A protein surface that mixes exposed aromatic rings with acidic side chains poses a double problem: a partner must cover the rings without stripping water from charges it cannot compensate. The site considered here, on a SWIM-type domain-containing protein from Methanomicrobiales, is such a surface. All structures and outcomes below are computed predictions, and no binding has been measured.

Target sequence: MDVTGFFTRLQEEGELTPFLRDEIIRIFGDRGRKALKALDERRVKKYRDFFVVVGTSDEYIVEDEFCSCPVYLYRGGGCWHVLAVKIAALTGDFEEYDLWYQDSWNAGSPADKQYLS

Starting minibinder, 75 residues: RWERLMMIMIKALGRERLLVEAGGMSEDEILRDTRDFIVEQLRENGVTDERIIREDADIIMELVTRIVRKRLAAQ

A model of the two together, with the target as the first chain:
């Protein structure tokens, strides 16, 4: 199925079935594999302001089609973080925090993050 | 470089949220104030090339604009 058909089907089902997982890999290739891995490892977080995707060494802010990652910033799109968030928003596969992200930044590592300036 | 952009982005999001919550400012006023703050932060972090300052501020403002509009619509 094409991209539009995939997201329509995912919205109707509300969860990742084995079939839909295979379709993600077929449609999106390596981006699909990375998005699925991130979802399985609970790396998609939702804060009061926006989503955040946890990478290997960094975190990236995702809002609609925007991502703070280098791929988005240099290429204007095509990163797996946006894909992961789009899937998560339809399936509920994210950890939700009733915090503003800035407050989480300070609380998660207050000494280190507070002194980054 | 990405760490600097992320840090300034987080600070800008803190600033715009406080301006939105305080009330009394239009969307344009909030965006202008926040952009000036971002430019100041870039300079304070050692960026001297005005083209790079404008480019980095524009990148950060892409997110800030989306978030400010979302916050104002929710009021």

The binder meets the target with helices 1 and 3. Each variant is made from, and compared with, the baseline, meaning the best design so far.

## Variant 1: M6W and I10H

M6W with I10H is a probable impairment to binding. On helix 1, Met6 originally lies against target Ile61, Tyr101 and Trp105, whereas tryptophan only grazes target Glu59. His10 keeps target Trp105 and gains a backbone hydrogen bond with Gln102, but leaves Tyr101. Poorer packing may be responsible, though neither mutation can be singled out.

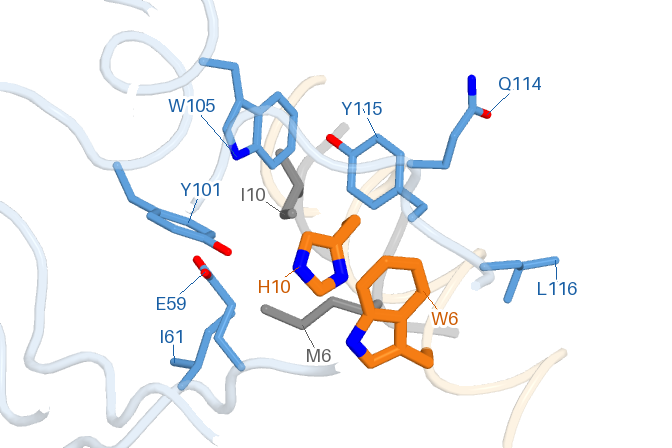
M6W and I10H near target Ile61, Tyr101 and Trp105, with old side chains gray, new ones orange and target residues blue. The close-ups each come from a single predicted structure, whose polar contacts are dashed; the text follows the consensus of the predictions, so the two can differ.

## Variant 2: L5K and R66Y

It would seem that L5K with R66Y leaves predicted affinity lower. Lys5 on helix 1 gains a hydrogen bond to target Tyr74, while Tyr66 on helix 3 replaces arginine's salt bridge to target Asp64 with a hydrogen bond. The binder shifts, and its Met9 and Glu62 leave target Phe66, a loss the new bonds apparently cannot offset.

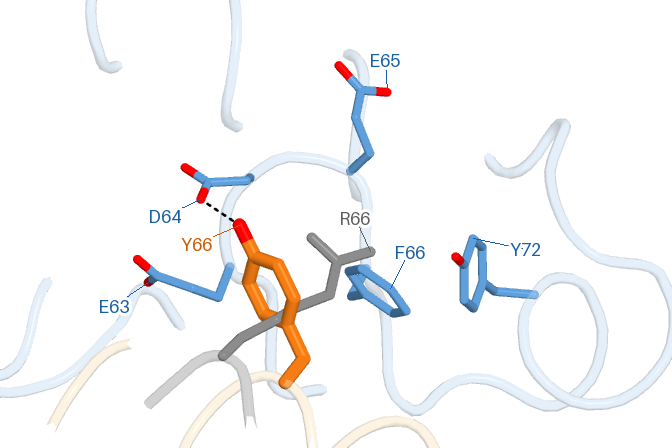
R66Y beside target Glu63, Asp64 and Phe66.

## Variant 3: I10H and R71D

The computed verdict on I10H with R71D is greatly reduced binding. In the baseline, binder Ile10 lies among aromatic rings, and Arg71 of helix 3 pairs with target Asp49. The variant cannot be placed reliably, but a more polar residue at 10 and an acid facing an acid at 71 are both plausible costs.

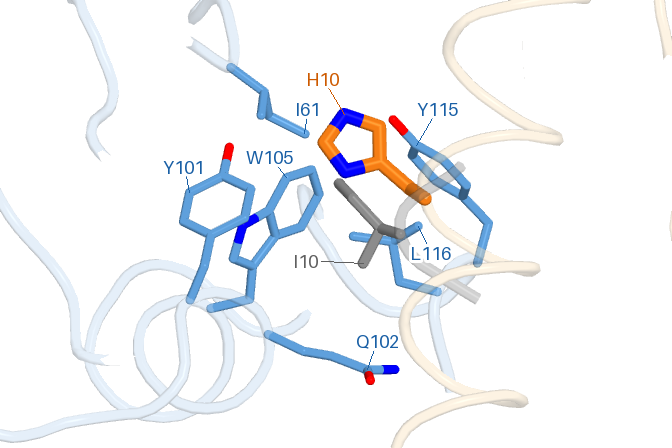
I10H beside target Tyr101, Gln102 and Trp105.

## Variant 4: R1I and E62M

With R1I and E62M, the binder is expected to bind less readily. Its terminal Arg1 has no lasting contact, and isoleucine merely brushes target Tyr74. On helix 3, Met62 retains target Phe66 but loses glutamate's packing and hydrogen bond with target Tyr72, the likelier source of the penalty.

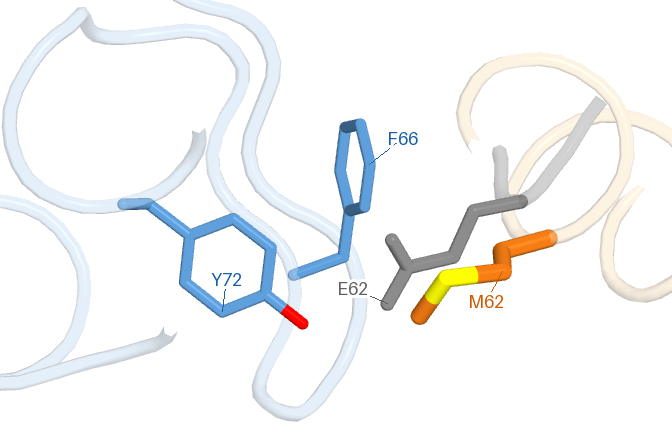
E62M beside target Phe66 and Tyr72.

## Variant 5: R66W

Applied to this binder, R66W is predicted to be detrimental. Binder Arg66 rests against target Glu63 and Phe66 while pairing with Asp64. The new geometry is uncertain, but a rigid, neutral indole presumably cannot replace that flexible, charged side chain.

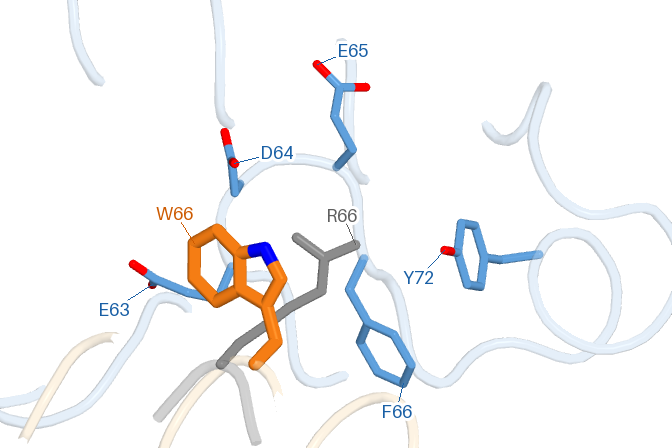
R66W with target Glu63, Asp64 and Phe66.

## Variant 6: K11R and L63S

K11R with L63S is a probable impairment, and a large one. Lys11 of helix 1 only skims the target's tail, whereas Leu63 of helix 3 covers target Ile61 and Phe66. No dependable complex emerges. Losing that nonpolar cover to a small, polar serine is the more likely cause.

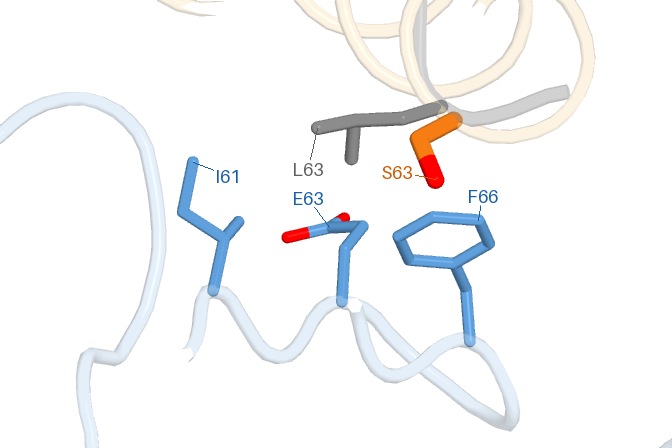
L63S, laid onto the baseline's pose, near target Ile61, Glu63 and Phe66.

## Variant 7: I67Y

It would seem that I67Y leaves modelled affinity much lower. Ile67 on helix 3 fits against target Phe50 and Glu63. Tyrosine may be too bulky for that space, although the variant yields no trustworthy arrangement to inspect.

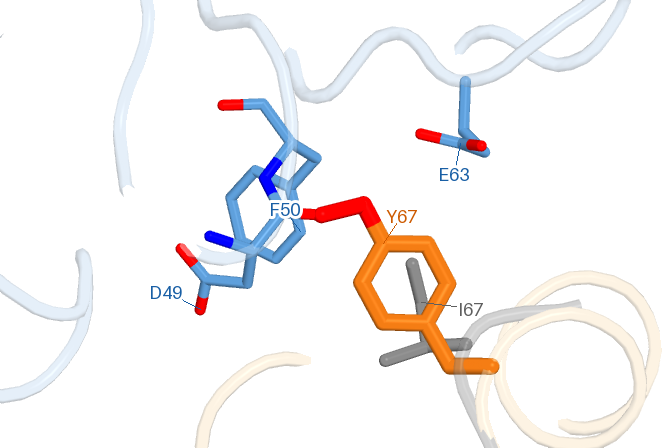
I67Y beside target Asp49, Phe50 and Glu63.

## Variant 8: I67P

The predicted verdict on I67P is sharply reduced binding, and the binder's placement is unresolved. Proline lacks the amide hydrogen that a helix uses, so it probably distorts helix 3 as well as offering less to target Phe50.

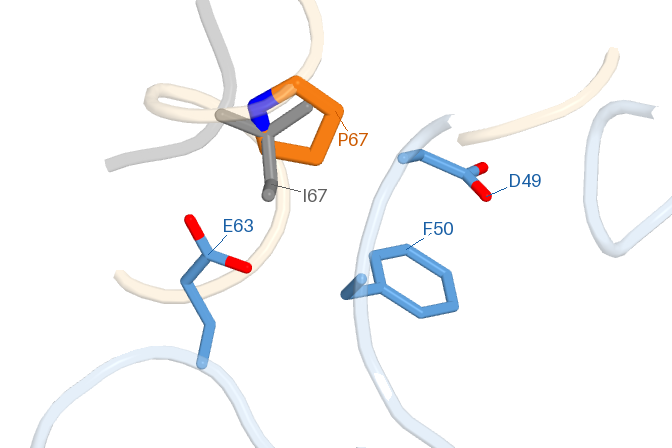
I67P with target Asp49, Phe50 and Glu63.

## Variant 9: M9N

Carrying M9N, the binder is predicted to bind far less readily. Met9 reaches from helix 1 to target Phe66 and Ser68. The variant's contacts cannot be assigned, but the shorter asparagine would put a water-seeking amide where a thioether covers a ring.

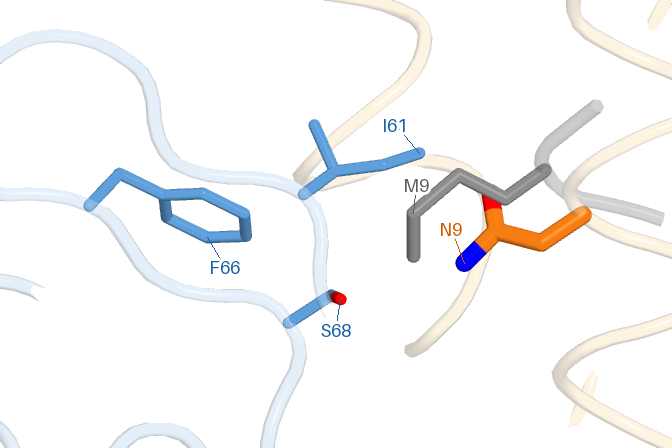
M9N near target Ile61, Phe66 and Ser68.

## Variant 10: K11L and R66N

Together, K11L and R66N are predicted to be detrimental to binding. Binder residue 11 remains peripheral, while its Asn66 holds no steady contact and its Met6 leaves target Trp105. The result again suggests that position 66 benefits from arginine's reach and charge.

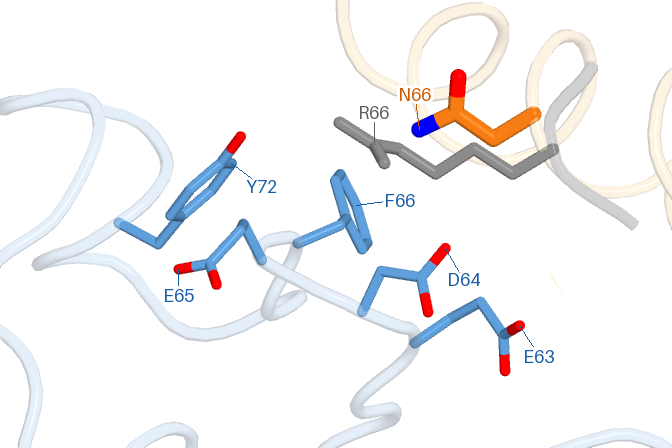
R66N near target Glu63, Asp64 and Phe66.

## Variant 11: L13I

L13I is a probable improvement and becomes the baseline, replacing the starting design. Either isomer on helix 1 meets target Phe50, and binder Lys70 and Arg71 actually lose their bonds to target Asp49. The contacts do not explain the gain.

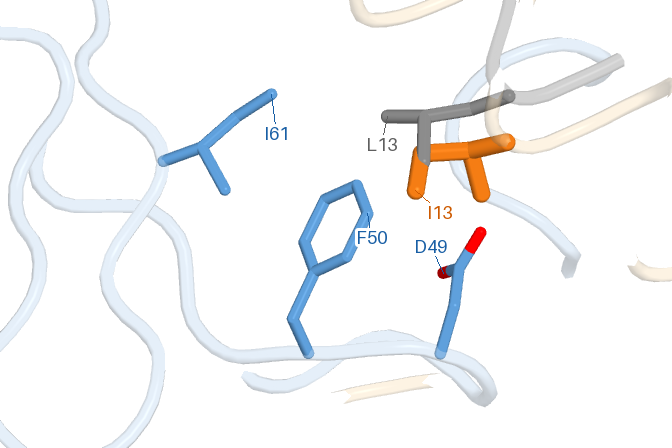
L13I beside target Asp49, Phe50 and Ile61.

## Variant 12: I67R

It would seem that I67R leaves predicted affinity far lower. Arginine keeps target Phe50 and even forms a salt bridge with Glu63. However, binder Leu63 loses target Ile61, and binder Arg66 loses its packing against target Glu63 and Phe66. The long side chain appears to gain an ion pair at its neighbours' expense.

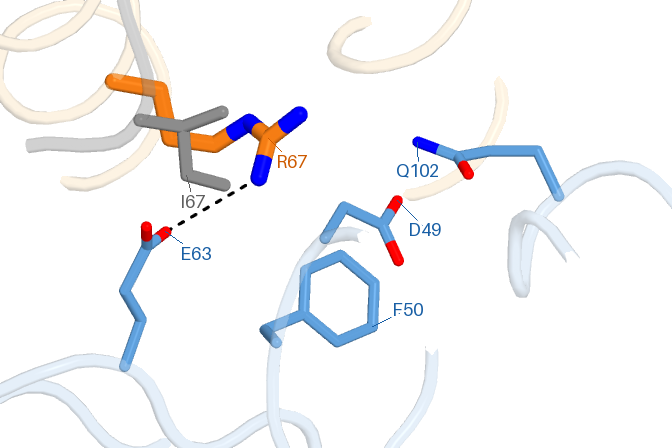
I67R with target Phe50, Glu63 and Gln102.

## Variant 13: R66P

The computed verdict on R66P is much weaker binding, with no reliable placement. Proline cannot reproduce arginine's reach across target Glu63 and Phe66, and probably disrupts helix 3 too.

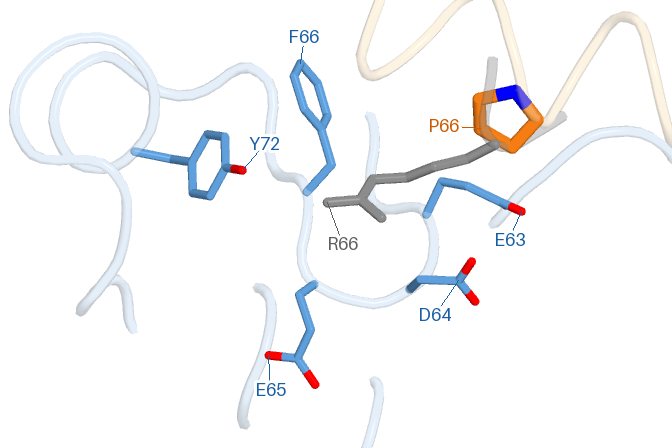
R66P beside target Glu63, Asp64 and Phe66.

## Variant 14: I59A

With I59A, the binder is expected to bind about as before, and the mutation is not retained. In this baseline, Ile59 of helix 3 only brushes target Phe66 and Leu73. Alanine does the same, so there seems little packing to lose.

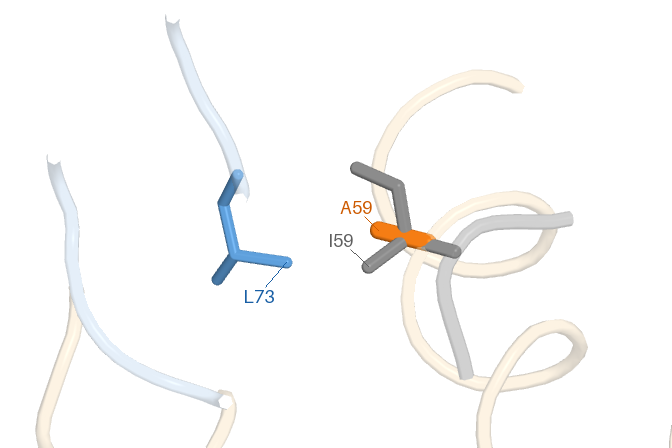
I59A near target Leu73.

## Variant 15: I67L

Applied to this binder, I67L is predicted to be beneficial, and it joins L13I in the baseline. Leucine keeps target Phe50 and Glu63. Elsewhere, binder Ile13 reaches target Gln102, binder Arg17 pairs with target Asp103, and binder Lys70 regains its hydrogen bond to the backbone of target Asp49. Moving the side-chain branch away from the backbone may let both helices settle more comfortably.

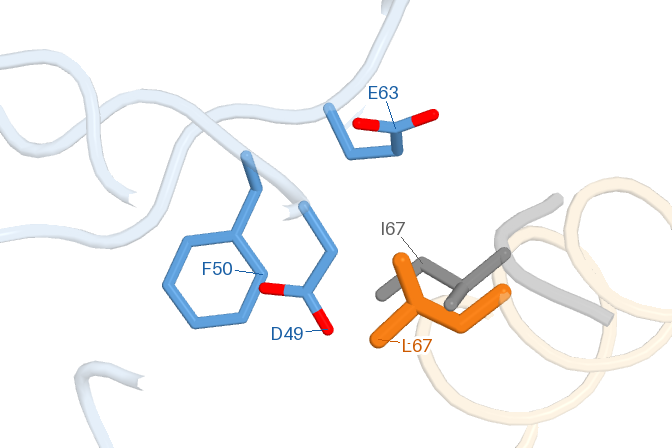
I67L beside target Asp49, Phe50 and Glu63.

## Variant 16: E62D

E62D is a probable wash for binding and is not carried forward. Aspartate preserves both the contact with target Phe66 and the hydrogen bond to target Tyr72, suggesting that an acceptor matters more here than chain length.

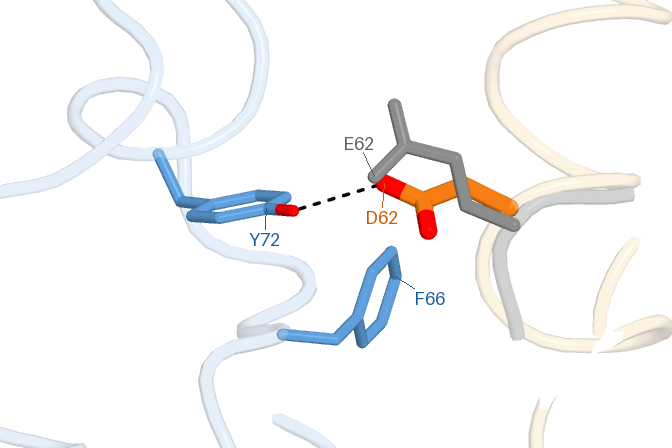
E62D with target Phe66 and Tyr72.

## Variant 17: I10R

It would seem that I10R leaves computed affinity much lower. Arginine retains target Trp105 but gives up Tyr101 and Gln102, while binder Met6 loses target Ile61. This aromatic patch appears to prefer a compact hydrocarbon, consistent with both variants containing I10H.

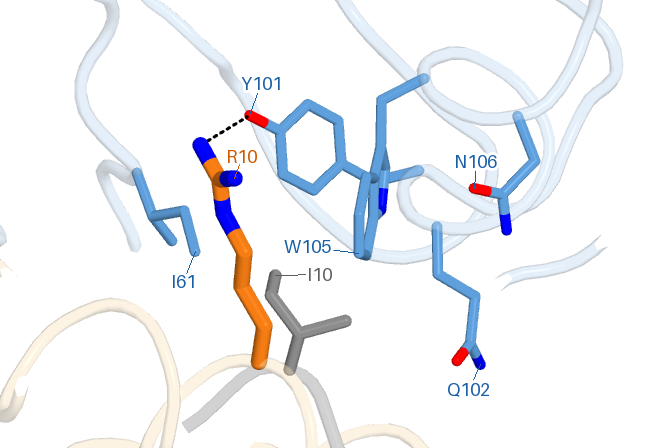
I10R near target Tyr101, Gln102 and Trp105.

## Variant 18: M6W and K70A

The predicted verdict on M6W with K70A is greatly reduced binding. Tryptophan keeps methionine's contact with target Ile61 and adds Ser68, Tyr101 and Trp105. On helix 3, Ala70 forfeits lysine's salt bridge to target Glu63 and its hydrogen bond to the Asp49 backbone. Those losses may outweigh the added packing, but M6W also appears in an earlier unfavorable pair and could share the blame.

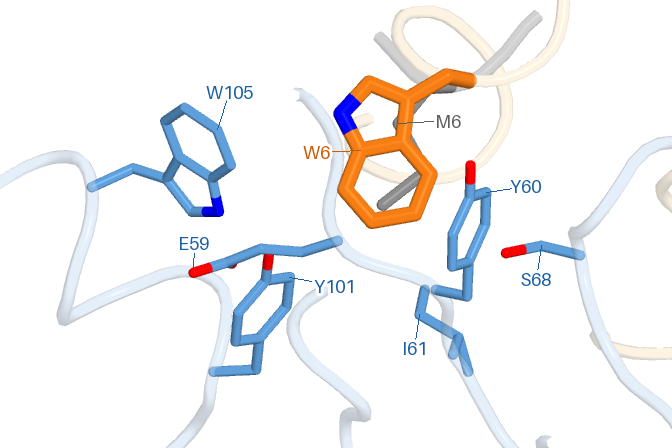
M6W among target Ile61, Ser68, Tyr101 and Trp105.

## Variant 19: W2Y and I13L

With W2Y and I13L, the binder is predicted to bind more readily, and both enter the baseline. At the start of helix 1, Tyr2 keeps tryptophan's contact with target Leu73, adds Pro70 and hydrogen-bonds to the Ser68 backbone. Binder Leu13, the original residue restored, meets target Phe50 and Gln102 just as isoleucine does. The new hydrogen bond is a plausible explanation, but the two mutations are not separated in this background.

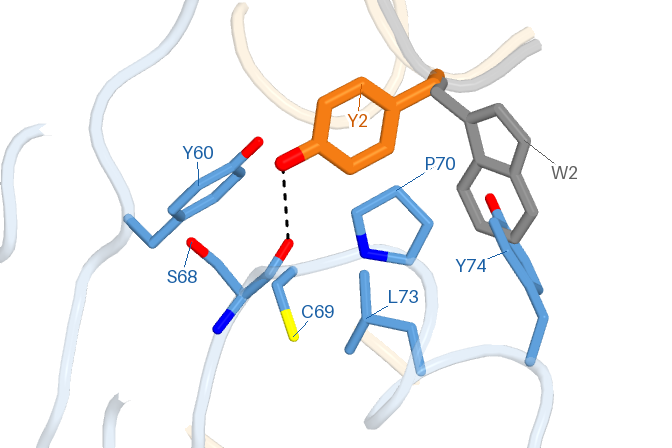
W2Y beside target Ser68, Pro70 and Leu73.

## What the target asks of a binder

Variant 19 is the best design overall and is predicted to bind far better than the start, from which it differs by W2Y and I67L.

Final sequence: RYERLMMIMIKALGRERLLVEAGGMSEDEILRDTRDFIVEQLRENGVTDERIIREDADIIMELVTRLVRKRLAAQ

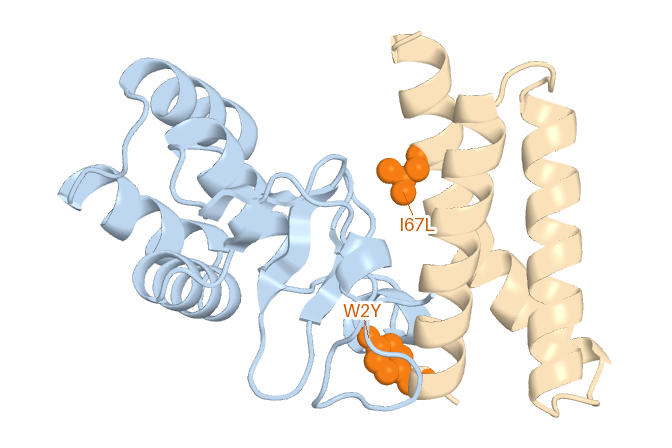
The final complex, with the target pale blue, the binder pale orange and the side chains changed by W2Y and I67L as orange spheres.

The predictions favor a core of medium-sized nonpolar side chains on the binder: Met9 near target Ser68, Ile10 against target Tyr101 and Trp105, Leu63 over target Ile61 and Phe66, and Leu67, with leucine or isoleucine at 13, against target Phe50. Methionine is the safer choice at 6. The evidence for positions 6 and 63 comes only from paired mutations.

Around that core, they favor polar groups with specific partners. Binder Arg66, Lys70 and Arg71 face the acidic region formed by target Asp49, Glu63 and Asp64. Binder Tyr2 bonds to the target backbone, and either acid at binder position 62 serves target Tyr72. Position 59 tolerates alanine.

The predictions disfavor proline within helix 3, polar or charged residues in the core, a bulky ring at 67 and removal of the positive charges facing the target's acids. An added contact is of little value if it displaces the packing around it.